Mutational analysis of a minibinder against a HicB family protein

The target was a HicB family protein from Nitrobacteraceae.

Target sequence: MPVYLAVIRKHDDGSYRVSFPDLPGLATSGDTLDEAIDEAVETLEDVAENWVNADGSTTLPKPRTIDELSADPAFVDAADGATIAEIDYEPAG

Starting binder sequence: RRASGVYFEGFDADKKPEIEQMAANLFRAGLLTPEELLRSMEESHREQYGEPASEEEREEFREAIEVALKRIQ

Predicted structure:
């Protein structure tokens, strides 16, 4: 069961912004924390369902555990003062 | 297309292949159009650095989008 860790911050505009250390570029948002998490789950399901790598394979990027991410200075920096959540999604295929 | 909640954050030259891969899959899933993705990269740059992306940086954004578009054909 793939589990991606997400970094959640409240933005100056009052929205909650979600980013994914192991899915560079992907971000979601919502007006509340719950909505932002719901959007993240739904988006991951859509992305995973359609995921194709440059070589034609469909293997998703490897999710790192919290222990592995904690060794990455970029993650530690991004997570400082943020909420960390596990985004559990149901892969379609 | 989704109305809200999905956008593209950042552009990291050290992760260019991953960025191109993510862009392609956002297009494939119908979550962002190329125009929305470019705008999102520009807004993310402004938020991160406090100023608009340079023309050189904007060209890098457009190149990544072009690579991503060609992958889904």
């Amino acid at each position: 069961m793939p589990v991606y860790l997400a970094v959640i911050r409240k933005h100056d505009d009052g929205s909650y912004r979600v980013s994914f250390p192991d899915l560079p570029g992907l971000a979601t948002s919502g007006d509340t924390l719950d909505e932002a998490i719901d959007e993240a789950v739904e988006t991951l399901e859509d992305v995973a369902e359609n995921w194709v790598n440059a070589d034609g394979s469909t293997t998703l990027p490897k999710p790192r555990t919290i222990d592995e991410l904690s060794a990455d200075p970029a993650f530690v920096d991004a997570a400082d003062g943020a909420t960390i959540a596990e985004i559990d999604y149901e892969p379609a295929g | 297309r989704r109305a809200s909640g999905v956008y593209f954050e950042g552009f990291d030259a050290d992760k260019k292949p991953e960025i191109e891969q993510m862009a392609a899959n956002l297009f494939r899933a119908g979550l962002l159009t190329p125009e929305e993705l470019l705008r999102s990269m520009e807004e993310s740059h402004r938020e991160q650095y406090g100023e608009p992306a340079s023309e050189e940086e904007r060209e890098e954004f457009r190149e990544a989008i072009e690579v991503a578009l060609k992958r889904i054909q």

All structures and outcomes described here were predicted by computation, and none was measured.

Trial 1 introduced Ile19Tyr/Arg28Pro into the binder's first helix, where Ile19 lay against target Pro24 and Arg28 against target Asn50 and Val52. When the pair was modeled, the complex was destabilized. Tyr19 reached target Pro24 and Gly25, but Pro28 made no lasting contact, and binder Lys15 and Ala29 lost theirs. Proline lacks a backbone amide hydrogen and may have disturbed the end of the helix.

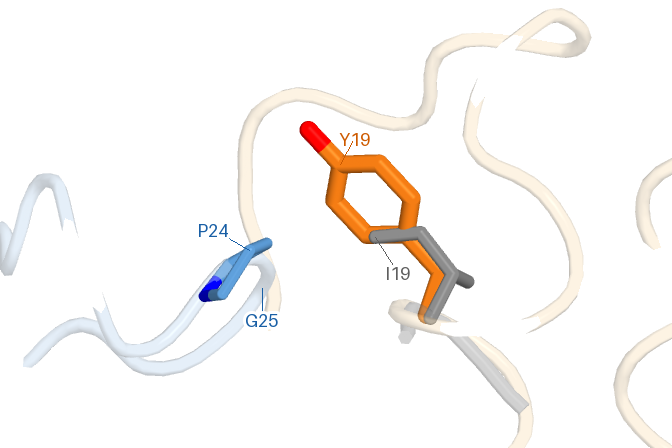
Ile19Tyr near target Pro24 and Gly25, with the old side chain in gray, the new one in orange and target residues in blue. Only one of the repeated predictions is pictured each time, with dashes for its possible hydrogen bonds; the description keeps to bonds found in a majority of the models.

Trial 2 made Met22Val/Asn25Asp in the same helix. Met22 touched target Leu23, Gly25, Leu26 and Trp51, while Asn25 rested on target Trp51 and hydrogen-bonded to the Val52 backbone. After these mutations, the predicted affinity was far lower. No reliable binding mode emerged. Valine's shorter reach and aspartate's inability to donate a side-chain hydrogen bond were both possible causes.

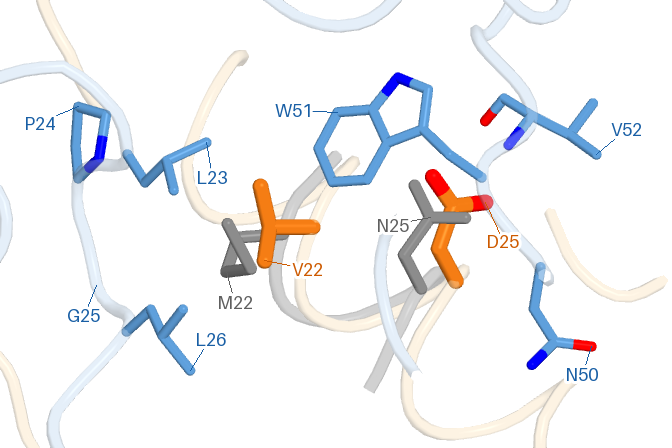
Met22Val/Asn25Asp superimposed on the earlier design's pose, near target Leu23, Leu26, Trp51 and Val52.

Trial 3 tested Tyr7Val/Asn25Trp. Tyr7, on the binder's strand, contacted target Arg17, Ala27 and Thr28, and Asn25 bonded to the target Val52 backbone. With both mutations included, the binder was predicted to underperform the running best. Val7 kept the backbone pairing with target Ala27 but lost Thr28. Trp25 spread over target Asp46, Val47, Asn50 and Trp51 and bonded to the Asn50 backbone instead. This broader contact apparently did not offset the losses, which also involved binder Arg28 and Ala29.

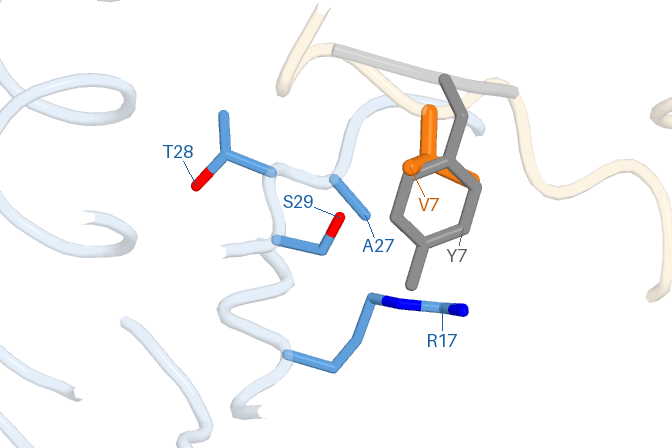
Tyr7Val beside target Arg17, Ala27, Thr28 and Ser29.

Trial 4, Arg2Lys/Asn25Gln, changed a loop arginine that only grazed target Glu39 and Glu42, and the asparagine at target Trp51 and Val52. There was reason to expect neither stronger nor weaker binding. Lys2 had no persistent partner, and binder Gln21 and Ala29 slipped from target Asn53 and Asn50, respectively. Gln25 reproduced the asparagine's interactions, probably because it retained the amide.

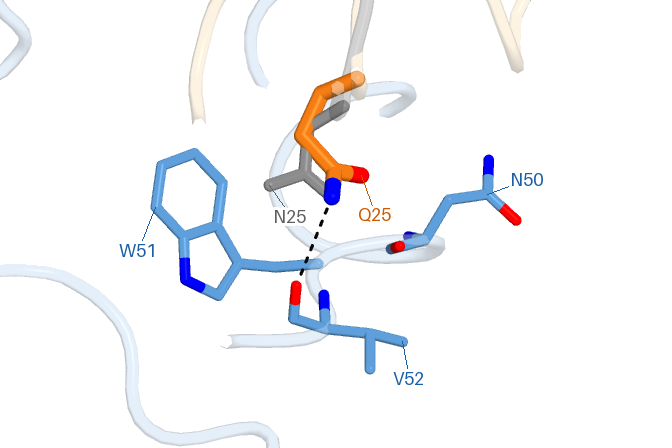
Asn25Gln beside target Asn50, Trp51 and Val52.

Trial 5 introduced Val6Ile/Leu31Ile, at a strand residue touching target Thr43 and a loop residue touching target Asp46. When these mutations were modeled, the complex became less stable. Both isoleucines kept those partners, but binder Tyr7 lost target Thr28. The altered side-chain shapes may have shifted the strand's fit.

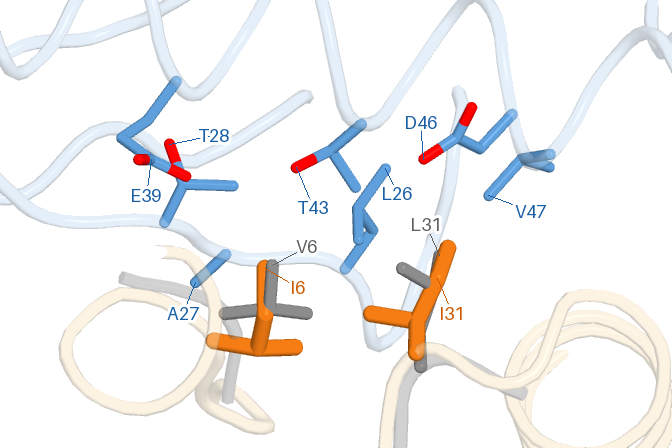
Val6Ile/Leu31Ile among target residues including Thr28, Thr43 and Asp46.

Trial 6 made Arg2Lys/Ala29Gly. Arg2 brushed target Glu39 and Glu42, and Ala29, in the first helix, met target Asn50. After the change, the predicted affinity was about the same. Neither new residue held a contact, while binder Gly5 and Tyr7 gained interactions with target Ser29 that may have compensated.

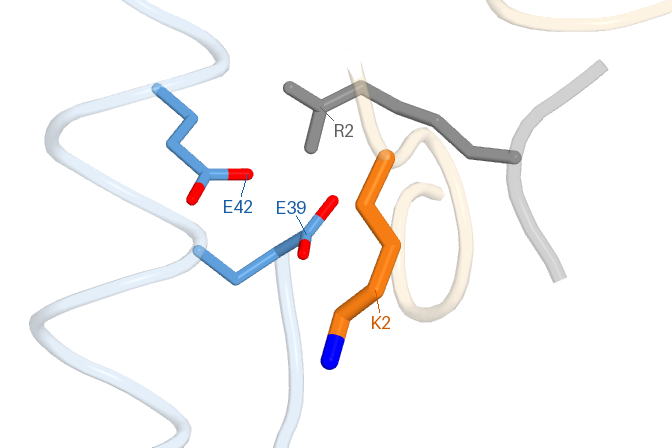
Arg2Lys near target Glu39 and Glu42, with the old binder superimposed on the new pose.

Trial 7, Arg2Met/Tyr7Phe, altered the same arginine and the ring lying on target Arg17, Ala27 and Thr28. With this pair included, the binder was expected to track the running best closely, and the starting design remained in place. Met2 did not engage the target. Phe7 preserved the tyrosine's contacts, suggesting that the hydroxyl was dispensable.

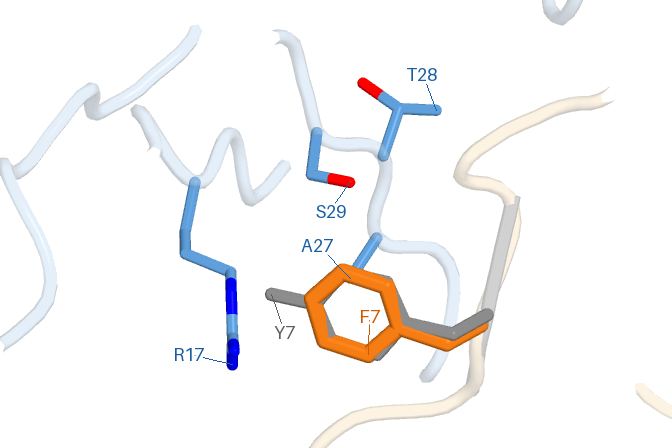
Tyr7Phe beside target Arg17, Ala27, Thr28 and Ser29.

Trial 8 tested Tyr7Phe/Met22Leu, changing that ring along with the methionine at target Leu23, Gly25, Leu26 and Trp51. There was reason to expect stronger binding, and the variant became the running best. Phe7 additionally reached target Ser29, and binder Glu47 hydrogen-bonded to target His11. Leu22 touched only target Gly25 and Leu26, and binder Ile19 left target Pro24. Leucine favors helices and is less flexible than methionine, which may have suited this nonpolar patch. Trial 7 hinted that Tyr7Phe contributed little, although neither mutation was tested alone.

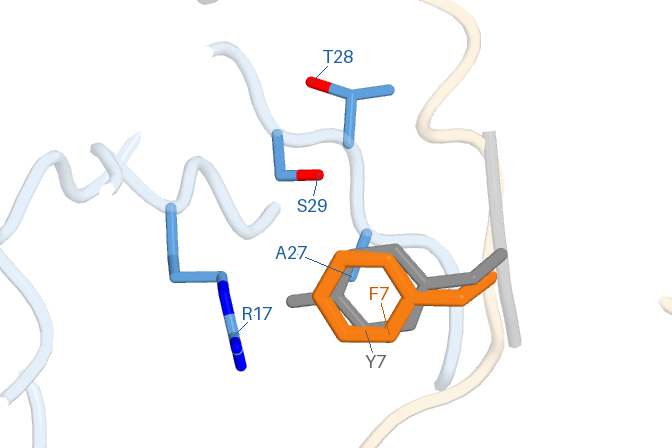
Tyr7Phe with target Arg17 and the Ala27 to Ser29 segment.

Trial 9 introduced Val6Gln/Asn25Leu, where Val6 met target Thr43 and Asn25 engaged target Trp51 and Val52. When the pair was modeled, the complex was greatly destabilized. The binder could not be placed with confidence. Plausibly, the loss of a strand-favoring valine, the loss of the amide's hydrogen bond, or both undermined the interface.

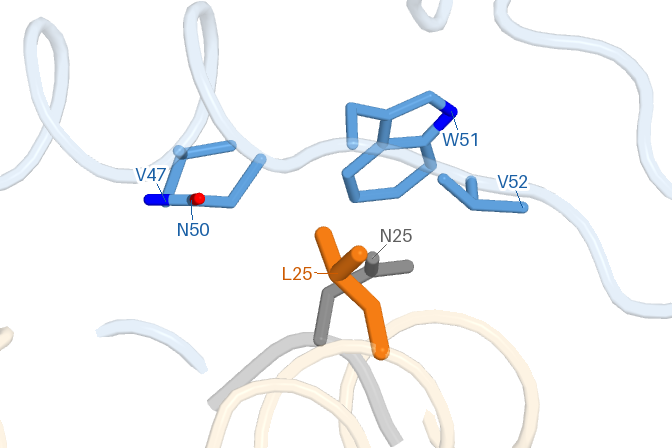
Asn25Leu near target Val47, Asn50, Trp51 and Val52.

Trial 10 made Lys16Glu/Gln21His in the first helix. Lys16 had no regular partner, whereas Gln21 lay against target Trp51 and Asn53. After these mutations, the computed affinity was much lower. His21 kept both neighbors and some contacts formed elsewhere, but binder Lys15 and Glu18 left target Pro24, and binder Arg71 left target Ala54. The charge reversal or the rigid imidazole may have repositioned the helix.

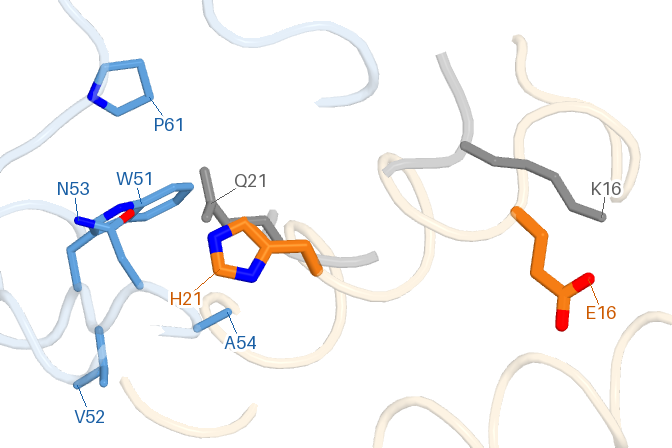
Lys16Glu/Gln21His with target residues including Trp51, Asn53 and Ala54.

Trial 11, Val6Tyr/Arg28Thr, replaced the valine on target Thr43 and the arginine on target Asn50 and Val52. Carrying both, the binder was predicted to fall far short of the running best. Tyr6 added a hydrogen bond to target Asp46, but Thr28 disengaged, and target Ser29 lost both its backbone bond with binder Gly5 and its contact with binder Phe7. The bulky ring may have pried the strands apart, while threonine was probably too short to replace arginine.

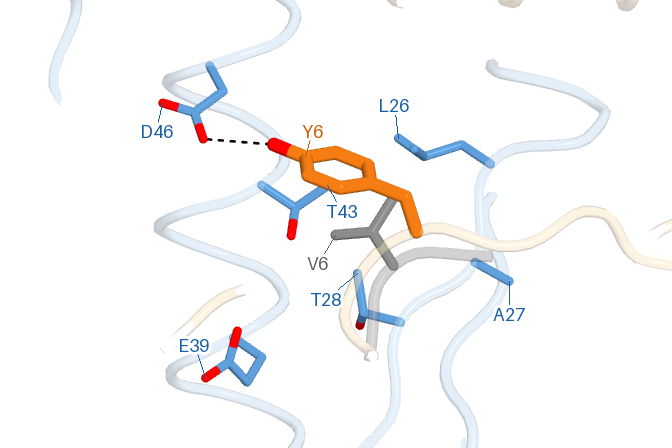
Val6Tyr among target residues including Thr28, Thr43 and Asp46.

Trial 12 tested Gly5Leu/Leu22Ile. Gly5 shared a backbone hydrogen bond with target Ser29, and Leu22 covered target Gly25 and Leu26. There was reason to expect weaker binding. Leu5 kept the bond and reached target Glu39, while Ile22 contacted target Leu23, Leu26 and Trp51 but not Gly25. As with valine in trial 2, branching at the beta carbon may have suited helical position 22 poorly, although losing glycine's flexibility could also have mattered.

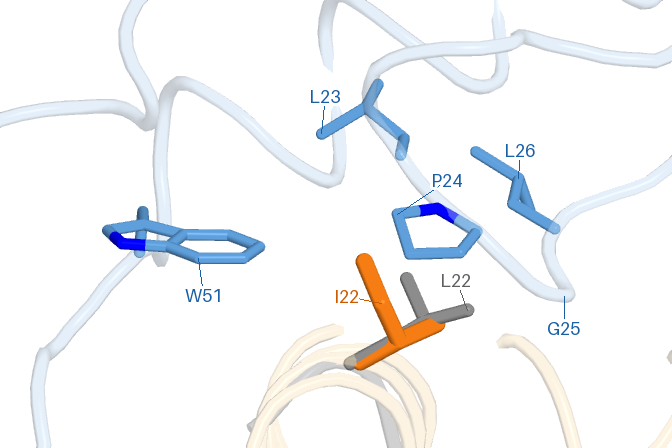
Leu22Ile beside target Leu23 to Leu26 and Trp51.

Trial 13 introduced Lys15Tyr/Leu26Lys. Loop residue Lys15 rested on target Pro24, and the binder's Leu26, in the first helix, lightly touched the target's Leu26 and Val47. When this variant was modeled, the complex was severely destabilized. There was no dependable structure to explain why, but placing a charged lysine near nonpolar residues was a possible cause.

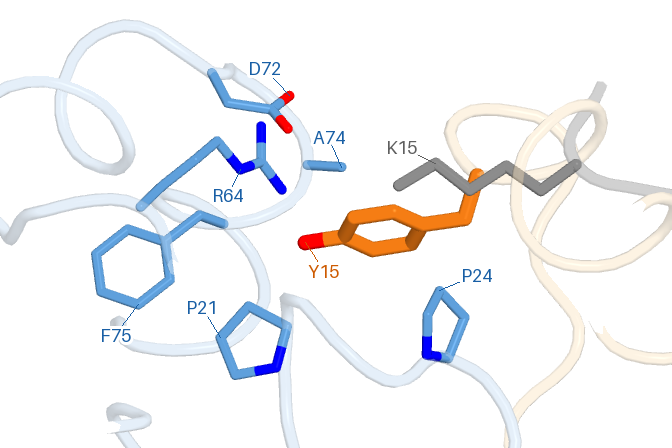
Lys15Tyr among target residues including Pro21, Pro24 and Phe75.

Trial 14 made Glu9Trp/Arg71Ile. Loop residue Glu9 formed a salt bridge with target Arg9 and a backbone bond with target Gly25, while Arg71, in the third helix, touched target Ala54. After the change, the predicted affinity was essentially unaltered, and neither mutation was kept. Trp9 retained the backbone bond and Ile71 the Ala54 contact. The salt bridge was apparently either dispensable or offset by gains such as a hydrogen bond from binder Arg28 to the target Asn50 backbone.

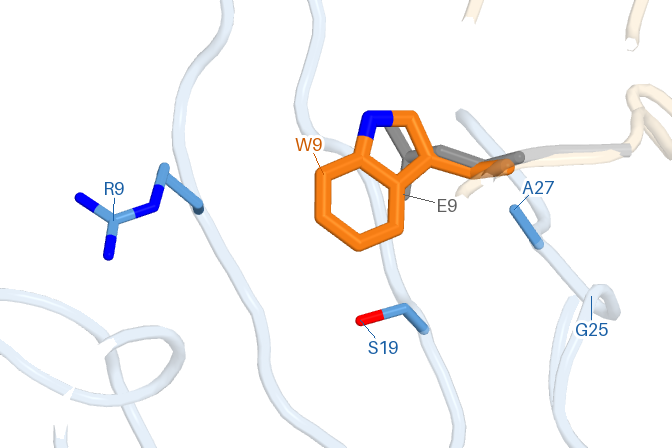
Glu9Trp near target Arg9, Ser19, Gly25 and Ala27.

Trial 15, Ala3Ser/Ala64Val, changed a loop alanine that skimmed target Glu39 and a third-helix alanine with no consistent target contact. With both included, the binder was predicted to outbind the running best, which it replaced. Neither new residue engaged the target steadily, so the contacts did not explain the gain.

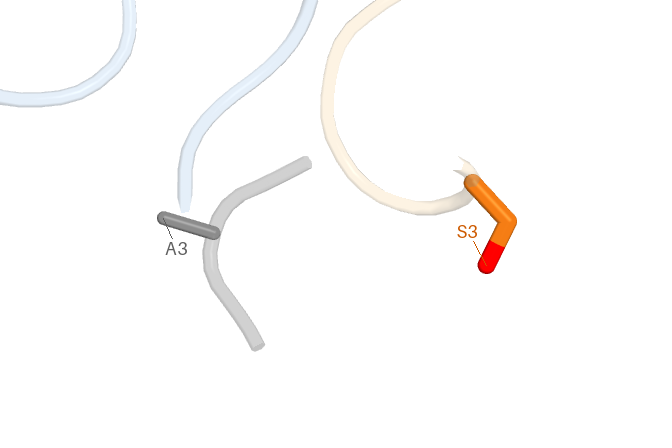
Ala3Ser with the old binder superimposed on the new pose and no target residue near enough to draw.

Trial 16 tested Lys15Leu/Lys16Arg, where the loop entered the first helix. Of the two lysines, only Lys15 touched the target, at Pro24. There was reason to expect tighter binding, and both mutations were carried forward. Leu15 stayed on target Pro24, and Arg16 found no partner on the target. Leucine may have better matched the nonpolar proline ring, or arginine may have steadied the helix; their effects were not separated.

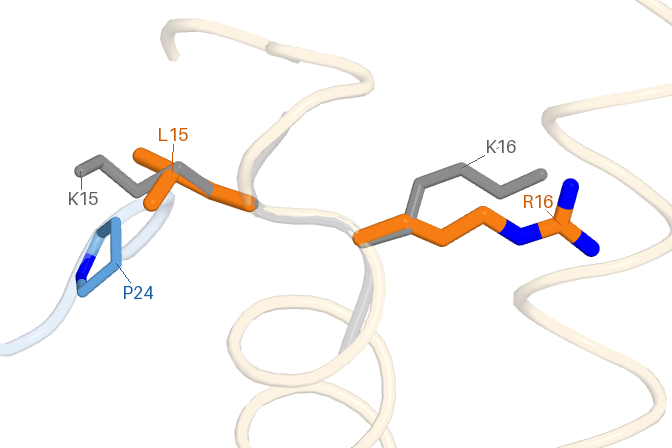
Lys15Leu/Lys16Arg near target Pro24.

Trial 17 introduced Phe7Tyr/Leu31Ser. Phe7 spanned target Arg17, Ala27, Thr28 and Ser29, and Leu31 met target Asp46. When the pair was modeled, the complex was largely unaffected, and the running best was retained. Tyr7 kept the ring's contacts and hydrogen-bonded to target Arg17, whereas Ser31 only grazed target Thr43, Asp46 and Val47. The two effects may have been small or may have canceled.

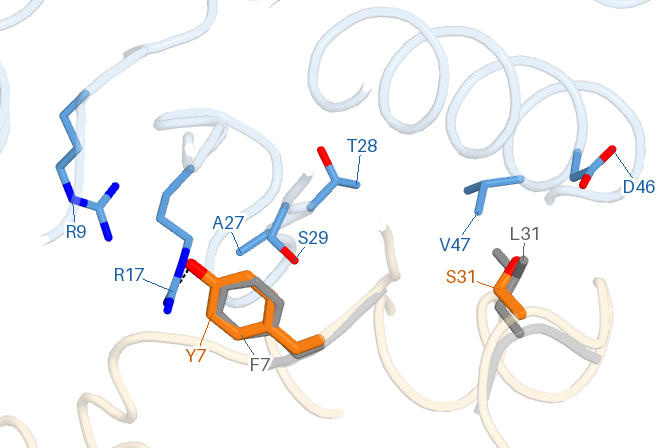
Phe7Tyr/Leu31Ser with target residues including Arg17, Ala27 and Asp46.

Trial 18 made Phe7Val/Val64Ala, replacing the ring along target Arg17 and Ala27 to Ser29 and reverting the noncontacting third-helix position. After these mutations, the predicted affinity was lower. Val7 kept its backbone bond but lost target Thr28 and Ser29, and binder Glu9 gained contact with target Arg17 and Ala27. As in trial 3, valine seemed too small for this surface, though the reversion may have contributed.

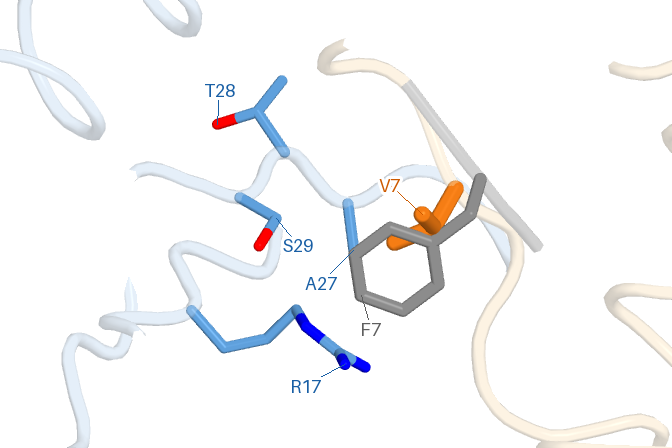
Phe7Val beside target Arg17, Ala27, Thr28 and Ser29.

Trial 19, Arg2Met/Phe7Trp, changed the same ring and Arg2, which in the running best formed a salt bridge with target Asp46. With this pair included, the binder was expected to underperform the running best by a wide margin. Met2 made no lasting contact, Trp7 lost target Thr28 and Ser29, and binder Arg71 left target Ala54. The indole may have been too large to lie along the strand. Arg2Met, tolerated in trial 7, may also have become costly now that it removed a salt bridge.

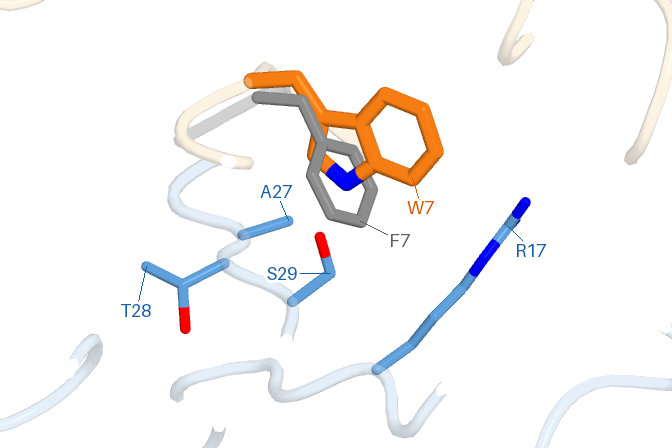
Phe7Trp beside target Arg17, Ala27, Thr28 and Ser29.

The best design overall came from trial 16. It carried Ala3Ser/Tyr7Phe/Lys15Leu/Lys16Arg/Met22Leu/Ala64Val and was predicted to bind far better than the starting design, with a confidently modeled interface.

Final binder sequence: RRSSGVFFEGFDADLRPEIEQLAANLFRAGLLTPEELLRSMEESHREQYGEPASEEEREEFREVIEVALKRIQ

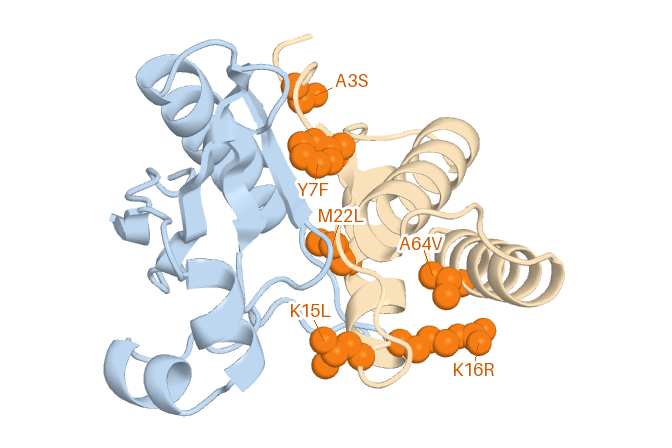
The final complex, with the target in pale blue, the binder in pale orange and side chains differing from the start as orange spheres.

The predictions favored a binder that paired with the target's strand, through backbone hydrogen bonds from binder positions 5, 7 and 9 to target Ser29, Ala27 and Gly25. The preferred residues here were glycine at 5, a compact valine at 6, and phenylalanine or tyrosine at 7, whereas position 9 tolerated a very different side chain. The first helix and its preceding loop carried much of the remaining interface. There the models favored leucine at 15 against target Pro24, leucine at 22 against target Gly25 and Leu26, glutamine at 21 beside target Trp51 and Asn53, an asparagine or glutamine at 25 to bond with the target Val52 backbone, and a long arginine at 28 to reach target Asn50 and Val52. Binder Arg2, Glu47 and Arg71 added contacts with target Asp46, His11 and Ala54, respectively, while Ser3, Arg16 and Val64 accompanied predicted gains without steady contact.

The predictions disfavored larger residues at binder position 6, valine or tryptophan at 7, beta-branched residues at 22, loss of the amide at 25, lysine at 26, proline or threonine at 28, and the Lys16Glu/Gln21His combination. Because every mutation was tested in a pair, these preferences remained inferences. In general, the models favored preserving the strand pairing and the fit of the first helix over adding contacts with bulkier side chains.